Side-chain substitutions in a minibinder against peptide deformylase

The target is a peptide deformylase from an unclassified Chloroflexota bacterium, an enzyme that removes the formyl group from new proteins. The site comprises an alanine-rich helix and neighboring loops and strands, faced by the third and fourth helices of an 83-residue minibinder. All structures and effects on binding are computed predictions, not measurements.

Target sequence: MAIRQIGDPVLHAPAKRPTLPKAELEALVARMFASMVAAQGIGIAAPQVGVALRIAIMDVDEAGIVAIDPRIEWTSDELEDTSEGCLSVRGFYGMLQRPAAARLVALDLNARRFTLEGDELGAQCMLHETDHLSGTLYVQHLRSREDLRSVDPDETEEVTA

Starting binder: DDADRIEELLEDDDDLEDDDEEQARLFLIALRLFLKARRRSKNKAKFKGLYKAFKDAAIAYLKGDPEAFRDAMRAFLKAYREQ

Modelled complex:
């Protein structure tokens, strides 16, 4: 299953709140899990599989969290330097700053509300994936062009997505 | 029970080979079991083992290899029942 790449319109526009029946949401989430795992990502957003819906999976610490219509509720004032890759910006990673901690509110597949809090890679993943749902890629947060780096073909790094 | 459903469907070799719809159905049931286990998990190490088995099934599902998918789904069921 092909991950959509930078330049594809679906990645550059806001996604919509899902209104699909539960069975269709589950089928989509199954596709998203499969795509994320095959690409060795620790997160994925529905636009990356060509679907303009506000759905994300966040898998930091092997959590396998499915978030429907996630929204960032809070971020810390403290910032930290991050190194981010994205399944939709193949062959590159970027050096940028993100809030050091964040809180996210979402629905699960049973339409039950939950809150997720995190720091370090957890906060980075939440912010990265919710950016996708607003049509934003991490390259738009870079402070300079020199902060975008090519991935060495001999290196293997986990990709936030 | 969904775990018993997966086991029954895996025993029928003819239904699984070259049947994308049946593999998709099985993987969807596995997703439901995985999410149920995540909500109920009391043992982090066992849950990580289950999720690894789920990830292996996801890879086999995408490759469309019926034998690898069957093996991965059996491993998933074993891990799920040990929860």
């Amino acid at each position: 299953m092909a991950i959509r790449q930078i330049g594809d319109p679906v990645l550059h526009a806001p996604a919509k709140r899902p209104t699909l029946p539960k069975a269709e949401l589950e089928a989509l989430v199954a596709r998203m899990f499969a795509s994320m795992v095959a690409a060795q990502g620790i997160g994925i957003a529905a636009p990356q599989v060509g679907v303009a819906l506000r759905i994300a999976i966040m898998d930091v610490d092997e959590a396998g969290i499915v978030a429907i219509d996630p929204r960032i509720e809070w971020t810390s004032d403290e910032l930290e330097d991050t190194s981010e890759g994205c399944l939709s910006v193949r062959g590159f990673y970027g050096m940028l700053q993100r809030p050091a901690a964040a809180r996210l509110v979402a629905l699960d597949l049973n339409a039950r509300r939950f809150t997720l809090e995190g720091d370090e890679l957890g906060a980075q993943c939440m912010l990265h994936e919710t950016d996708h749902l607003s049509g934003t890629l991490y390259v738009q947060h870079l402070r300079s062009r020199e902060d975008l780096r090519s991935v060495d073909p001999d290196e293997t790094e986990e990709v936030t997505a | 029970d969904d775990a018993d459903r997966i086991e029954e469907l895996l025993e029928d070799d003819d239904d699984l080979e070259d049947d994308d719809e049946e593999q998709a159905r099985l993987f969807l049931i596995a997703l439901r079991l995985f999410l149920k286990a995540r909500r109920r998990s009391k043992n982090k190490a066992k849950f990580k083992g289950l999720y690894k088995a789920f990830k292996d099934a996801a890879i086999a599902y995408l490759k469309g290899d019926p034998e690898a998918f069957r093996d991965a789904m059996r491993a998933f069921l074993k891990a799920y029942r040990e929860q």

Each variant is compared with the template, the best design so far. Substitutions always refer to the binder.

The first variant changes arginine 38 to glycine. The arginine lies against target Gly64 and Ile65 and hydrogen-bonds to the Gly64 backbone. Predicted binding is weaker than the template's, and no reliable complex emerges. Glycine cannot supply these side-chain contacts and may also destabilize the helix.

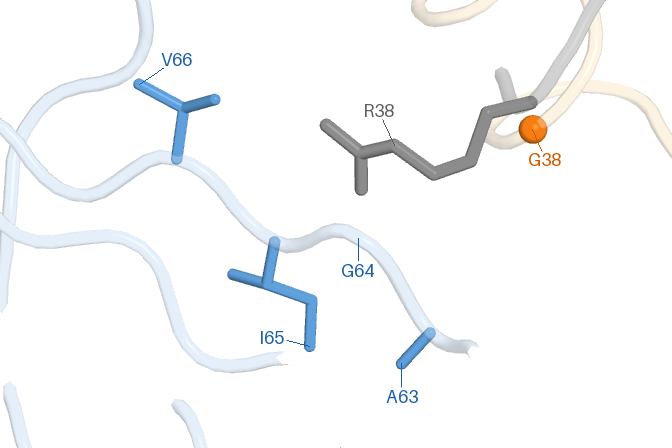
Arginine 38 to glycine near target Gly64 and Ile65, with the old side chain gray, the new one orange and target residues blue. Here and below, any dashes link polar atoms that lie close in one sampled model; only those that persist from model to model count as bonds in the text.

The next variant combines lysine 48 to glutamate, phenylalanine 54 to glutamate and isoleucine 59 to phenylalanine. The original residues respectively graze target Asp61 and Glu62, rest on Phe33 and meet Val37. This variant is predicted to be a weaker binder, with an uncertain placement. Acidic groups may suit neither an acidic loop nor an aromatic ring, although the effects cannot be separated.

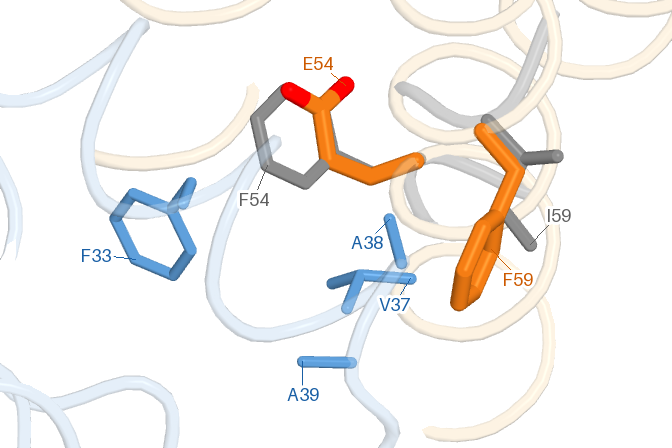
Isoleucine 59 to phenylalanine and phenylalanine 54 to glutamate, overlaid on the template's pose near target Phe33 and Val37.

Leucine 35 to lysine is paired with lysine 55 to phenylalanine. The leucine brushes target Val66 and Leu109, and the lysine lies on Val37. The computed outcome is a loss of engagement, without a dependable complex. Removing a positive charge near target Asp59 and Glu62 is one possible cause.

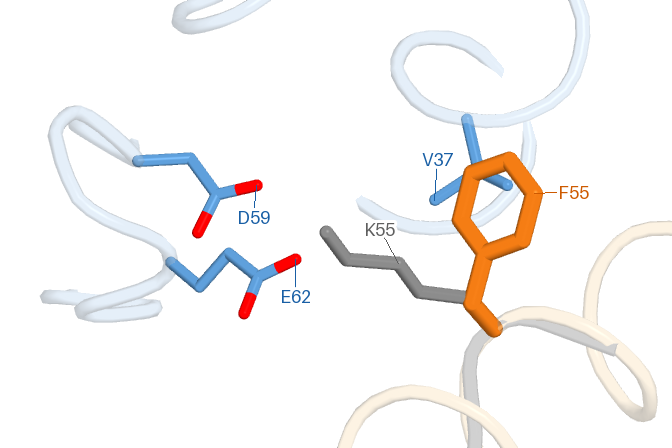
Lysine 55 to phenylalanine, overlaid on the template's pose near target Val37, Asp59 and Glu62.

Leucine 31 to valine accompanies arginine 38 to isoleucine. Leu31 sits against target Glu26, Val29, Ala30 and Phe33, while Arg38 reaches the Gly64 backbone. Calculations indicate that the pair disfavors complex formation, leaving the binding mode unresolved. Valine may be too short for its niche, and isoleucine cannot make arginine's hydrogen bond.

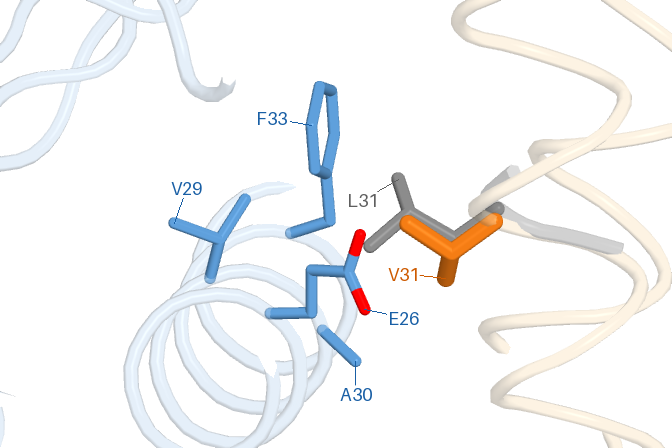
Leucine 31 to valine, overlaid on the template's pose near target Glu26, Val29, Ala30 and Phe33.

Leucine 62 to glutamate alters a fourth-helix residue resting on target Ala34. It appears to improve predicted binding greatly, and the variant becomes the template. The glutamate hydrogen-bonds to the backbone of target Met1 and contacts Ala38. Binder Arg38 also gains a hydrogen bond to the target Ala63 backbone, while binder Ala58 and Tyr61 meet target Val37 and Ala34, respectively. A polar anchor at the target's amino terminus probably helps seat the helix.

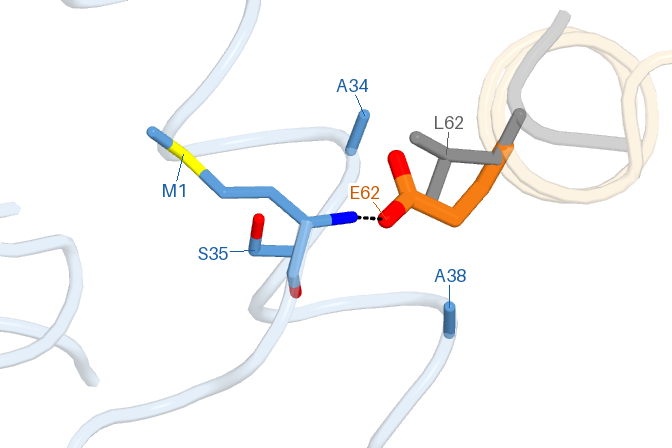
Leucine 62 to glutamate near target Met1, Ala34 and Ala38.

Leucine 28 to phenylalanine changes a third-helix contact with target Glu26. Against the new template, modelled binding is far weaker, and the binder has no trustworthy placement. A broad, rigid ring may fit poorly against this end of the target helix.

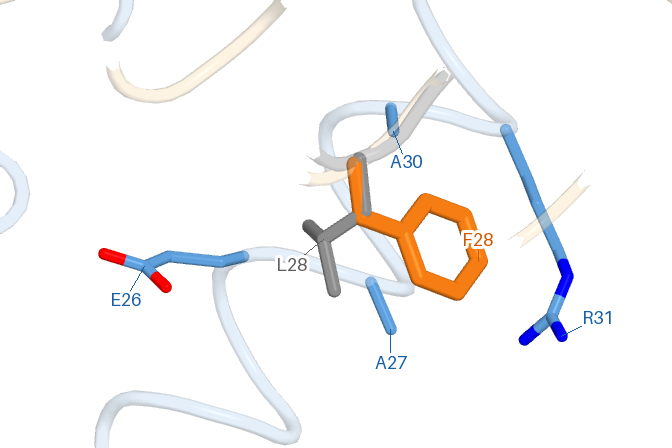
Leucine 28 to phenylalanine near target Glu26, Ala27 and Ala30.

Leucine 28 to phenylalanine is then combined with leucine 35 to glutamine and isoleucine 59 to valine, at positions facing target Glu26, the Val66–Leu109 pair and Val37, respectively. This variant is predicted to be a much weaker binder. Phe28 contacts target Glu26 and Ala27, Gln35 hydrogen-bonds to the Gly64 backbone, and Val59 only skims Val37. Binder Leu31 loses target Glu26, and binder Arg38 loses its bond to Ala63. Given its effect alone, phenylalanine is the likeliest cause.

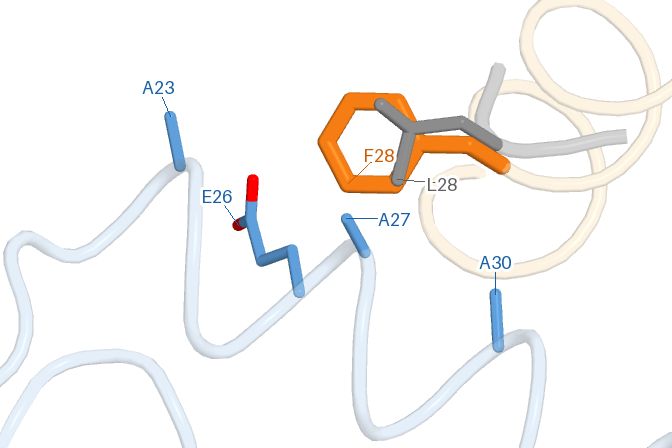
Leucine 28 to phenylalanine near target Ala23, Glu26 and Ala27.

Leucine 35 to glutamine is next paired with alanine 58 to glycine. The leucine lightly touches target Val66 and Leu109, and the alanine meets Ala34 and Val37. The computed outcome is improved engagement, and both substitutions enter the template. Gln35 hydrogen-bonds to the target Gly64 backbone, while Gly58 makes only faint contact. The binder's Arg38 bond to Ala63 and Tyr61 packing on Ala34 are lost. The new hydrogen bond may outweigh these losses, or glycine may allow a closer approach.

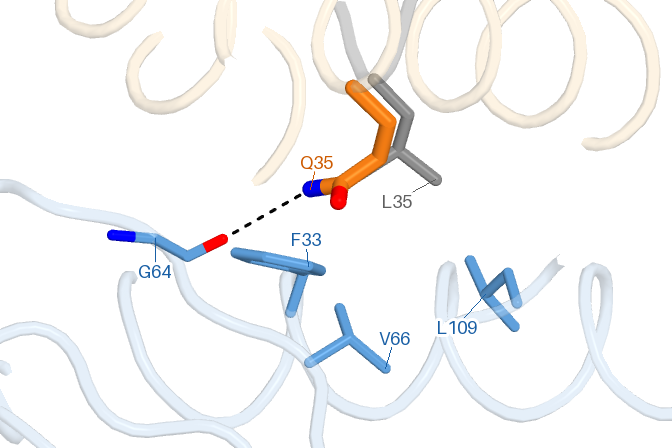
Leucine 35 to glutamine near target Gly64, Val66 and Leu109.

Phenylalanine 54 to tryptophan enlarges a ring lying against target Phe33. Calculations indicate that it disfavors complex formation. Trp54 still meets Phe33, but binder Leu31 loses target Val29 and Ala30, suggesting that the extra bulk disturbs neighboring packing.

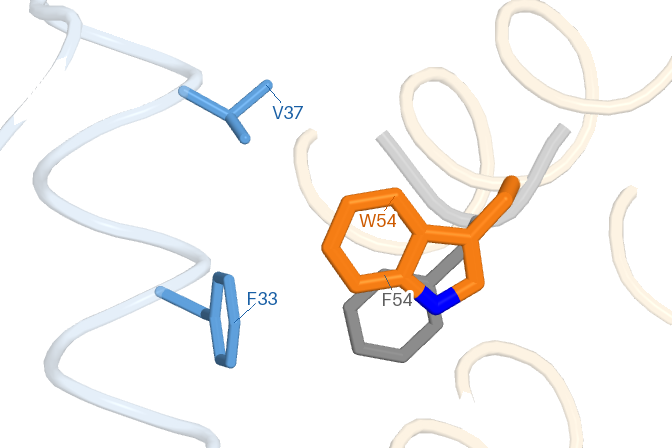
Phenylalanine 54 to tryptophan near target Phe33 and Val37.

Another variant combines arginine 32 to histidine, phenylalanine 34 to valine and lysine 55 to isoleucine. In the template, Arg32 forms a salt bridge with target Glu26, Phe34 contacts Phe33 and Gly64, and Lys55 lies on Val37 while pairing with target Glu62. The combination appears to impair predicted binding. His32 and Val34 make no lasting target contact, and Ile55 keeps only Val37. The binder shifts, and its Leu31 loses target Glu26, Val29 and Ala30. New contacts, including a salt bridge from binder Asp20 to target Arg31, evidently do not compensate.

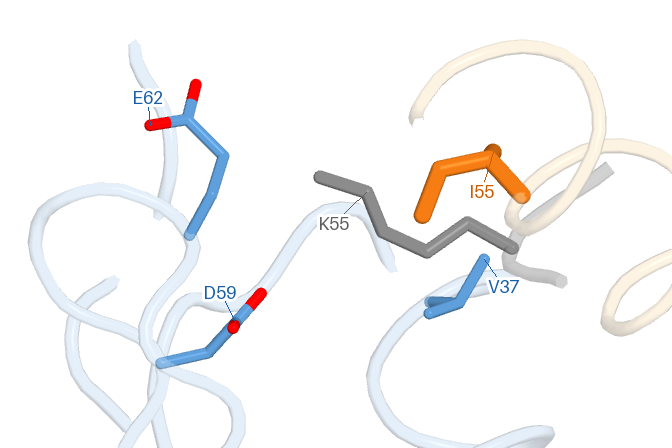
Lysine 55 to isoleucine near target Val37, Asp59 and Glu62.

Glutamine 35 to serine, tyrosine 51 to phenylalanine and glutamate 62 to aspartate are tested together. The original residues hydrogen-bond to the target's Gly64 backbone, Asp59 and Met1 backbone, respectively. Predicted binding is far weaker than the template's, with no well-defined complex. Shortening two side chains and removing a hydroxyl plausibly breaks these bonds, though their individual importance is unresolved.

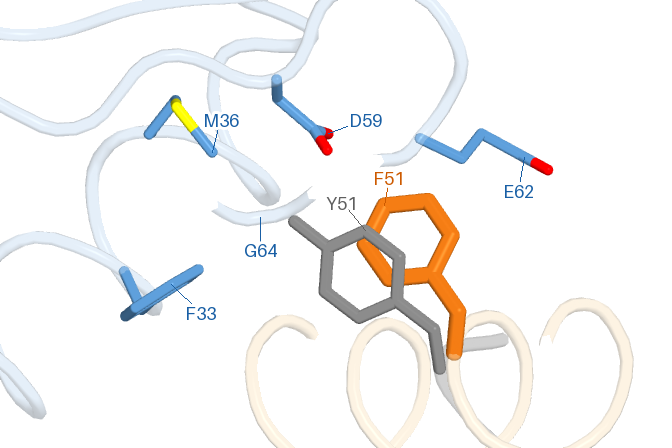
Tyrosine 51 to phenylalanine, overlaid on the template's pose near target Phe33, Asp59 and Glu62.

Leucine 28 to asparagine and glutamine 35 to asparagine alter the contacts with target Glu26 and Gly64. This variant is expected to be a weaker binder. Asn28 meets target Ala27 instead, and Asn35 merely brushes Val66 and Leu109, although binder Glu62 gains a salt bridge with target Arg31. Asparagine at 35 seems too short to reach the Gly64 backbone.

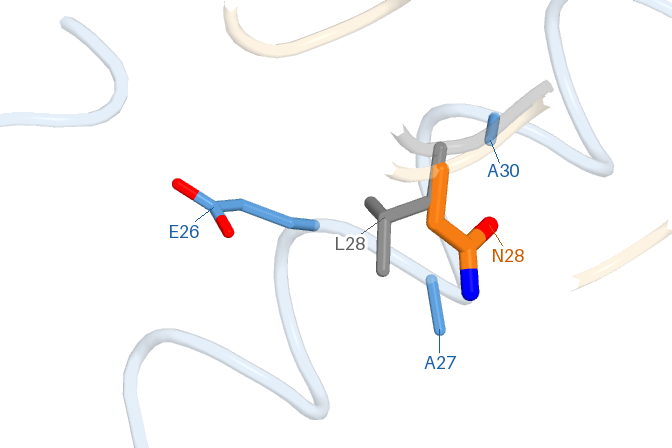
Leucine 28 to asparagine near target Glu26, Ala27 and Ala30.

Leucine 28 to arginine places a positive charge at the contact with target Glu26. Computed engagement is essentially unchanged, and the template is retained. Arg28 forms a salt bridge with Glu26 and lies along Ala23 and Ala27, while binder Leu31 and Gln35 gain target Leu109 and Val66, respectively. The flexible chain seems tolerated, but the added contacts do not explain the lack of benefit.

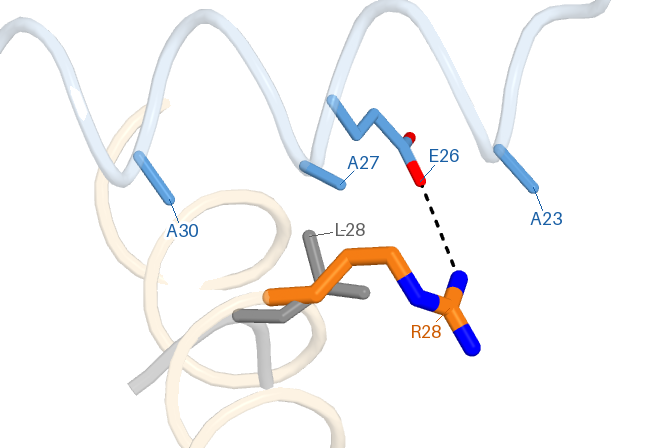
Leucine 28 to arginine near target Ala23, Glu26 and Ala27.

Phenylalanine 34 to tyrosine is combined with tyrosine 61 to phenylalanine and glutamate 62 to proline. Phe34 contacts target Phe33 and Gly64, Tyr61 grazes Ala34, and the glutamate bonds to Met1. Calculations indicate that this set strongly disfavors complex formation, and no credible arrangement results. Proline is the main suspect, since it removes the Met1 bond and can distort a helix.

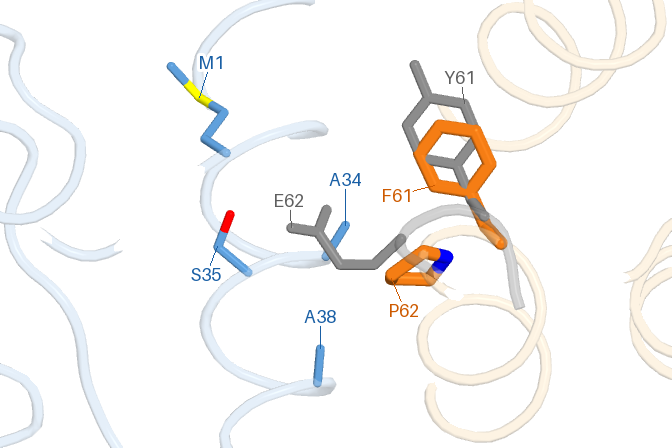
Glutamate 62 to proline and tyrosine 61 to phenylalanine near target Met1, Ala34 and Ala38.

A further variant carries leucine 28 to threonine, alanine 37 to methionine and isoleucine 59 to valine. The leucine touches target Glu26, the isoleucine touches Val37, and the alanine has no persistent target contact. The combination appears to improve predicted binding and becomes the template. Thr28 meets both Glu26 and Ala27, Val59 retains Val37, and Met37 stays off the interface. Binder Arg39 no longer lies close to target Arg112. Reduced repulsion or a closer fit may contribute, but no substitution is isolated.

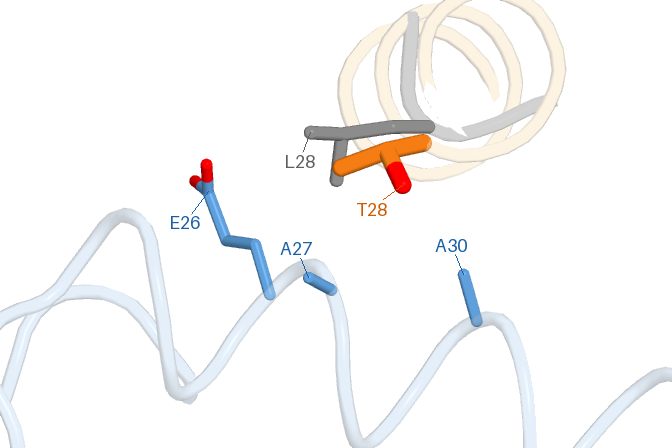
Leucine 28 to threonine near target Glu26, Ala27 and Ala30.

Phenylalanine 54 to leucine replaces the ring beside target Phe33 with an aliphatic group. Modelled binding is weaker than the template's. Leu54 keeps the contact and binder Phe27 also reaches Phe33, but binder Phe34 loses it. Binder Thr28 and Leu31 lose target Ala27 and Glu26, and the repulsion with Arg112 returns, although Arg38 regains its bond to Ala63. Together with the tryptophan result, this suggests that phenylalanine best supports the surrounding packing.

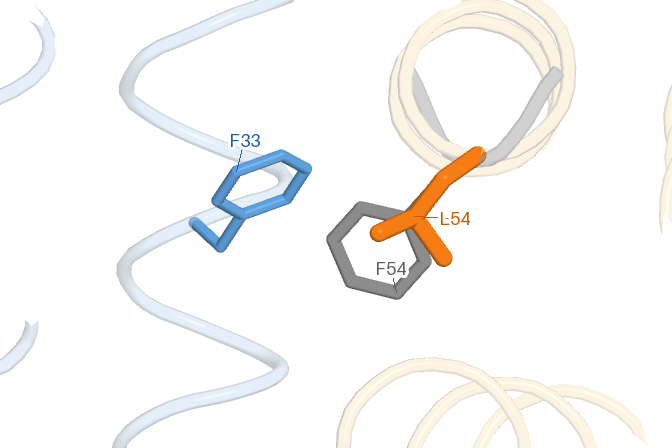
Phenylalanine 54 to leucine beside target Phe33.

The best design therefore carries Thr28, Gln35, Met37, Gly58, Val59 and Glu62. Its interface is modelled with confidence, and it is predicted to bind far better than the starting design.

Final binder: DDADRIEELLEDDDDLEDDDEEQARLFTIALRLFQKMRRRSKNKAKFKGLYKAFKDAGVAYEKGDPEAFRDAMRAFLKAYREQ

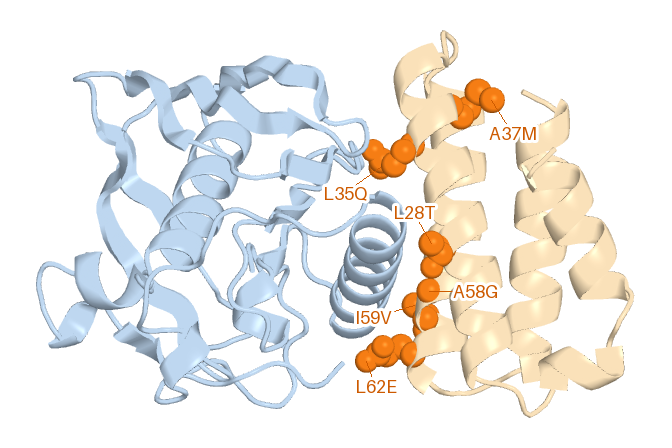
The final complex, with the target pale blue, the binder pale orange and side chains that differ from the start as orange spheres.

For this target, the predictions favor a hydrophobic center with polar anchors around it. Binder Leu31, Phe34, Tyr51 and Phe54 surround target Phe33, while Phe27 and Val59 cover the helix on either side. Glutamate at binder position 62, reaching the Met1 backbone, is the best-supported gain. Evidence from combined substitutions also favors glutamine at 35 for the Gly64 backbone and tyrosine at 51 for target Asp59. Basic side chains match the target's acidic residues, with Arg32 pairing with Glu26, Lys48 with Glu62, and Lys55 with both Asp59 and Glu62. Position 28 accepts threonine, leucine or arginine. The predictions argue against phenylalanine at 28, tryptophan or leucine at 54, glycine at 38, and shortening the polar side chains that reach the target's backbone.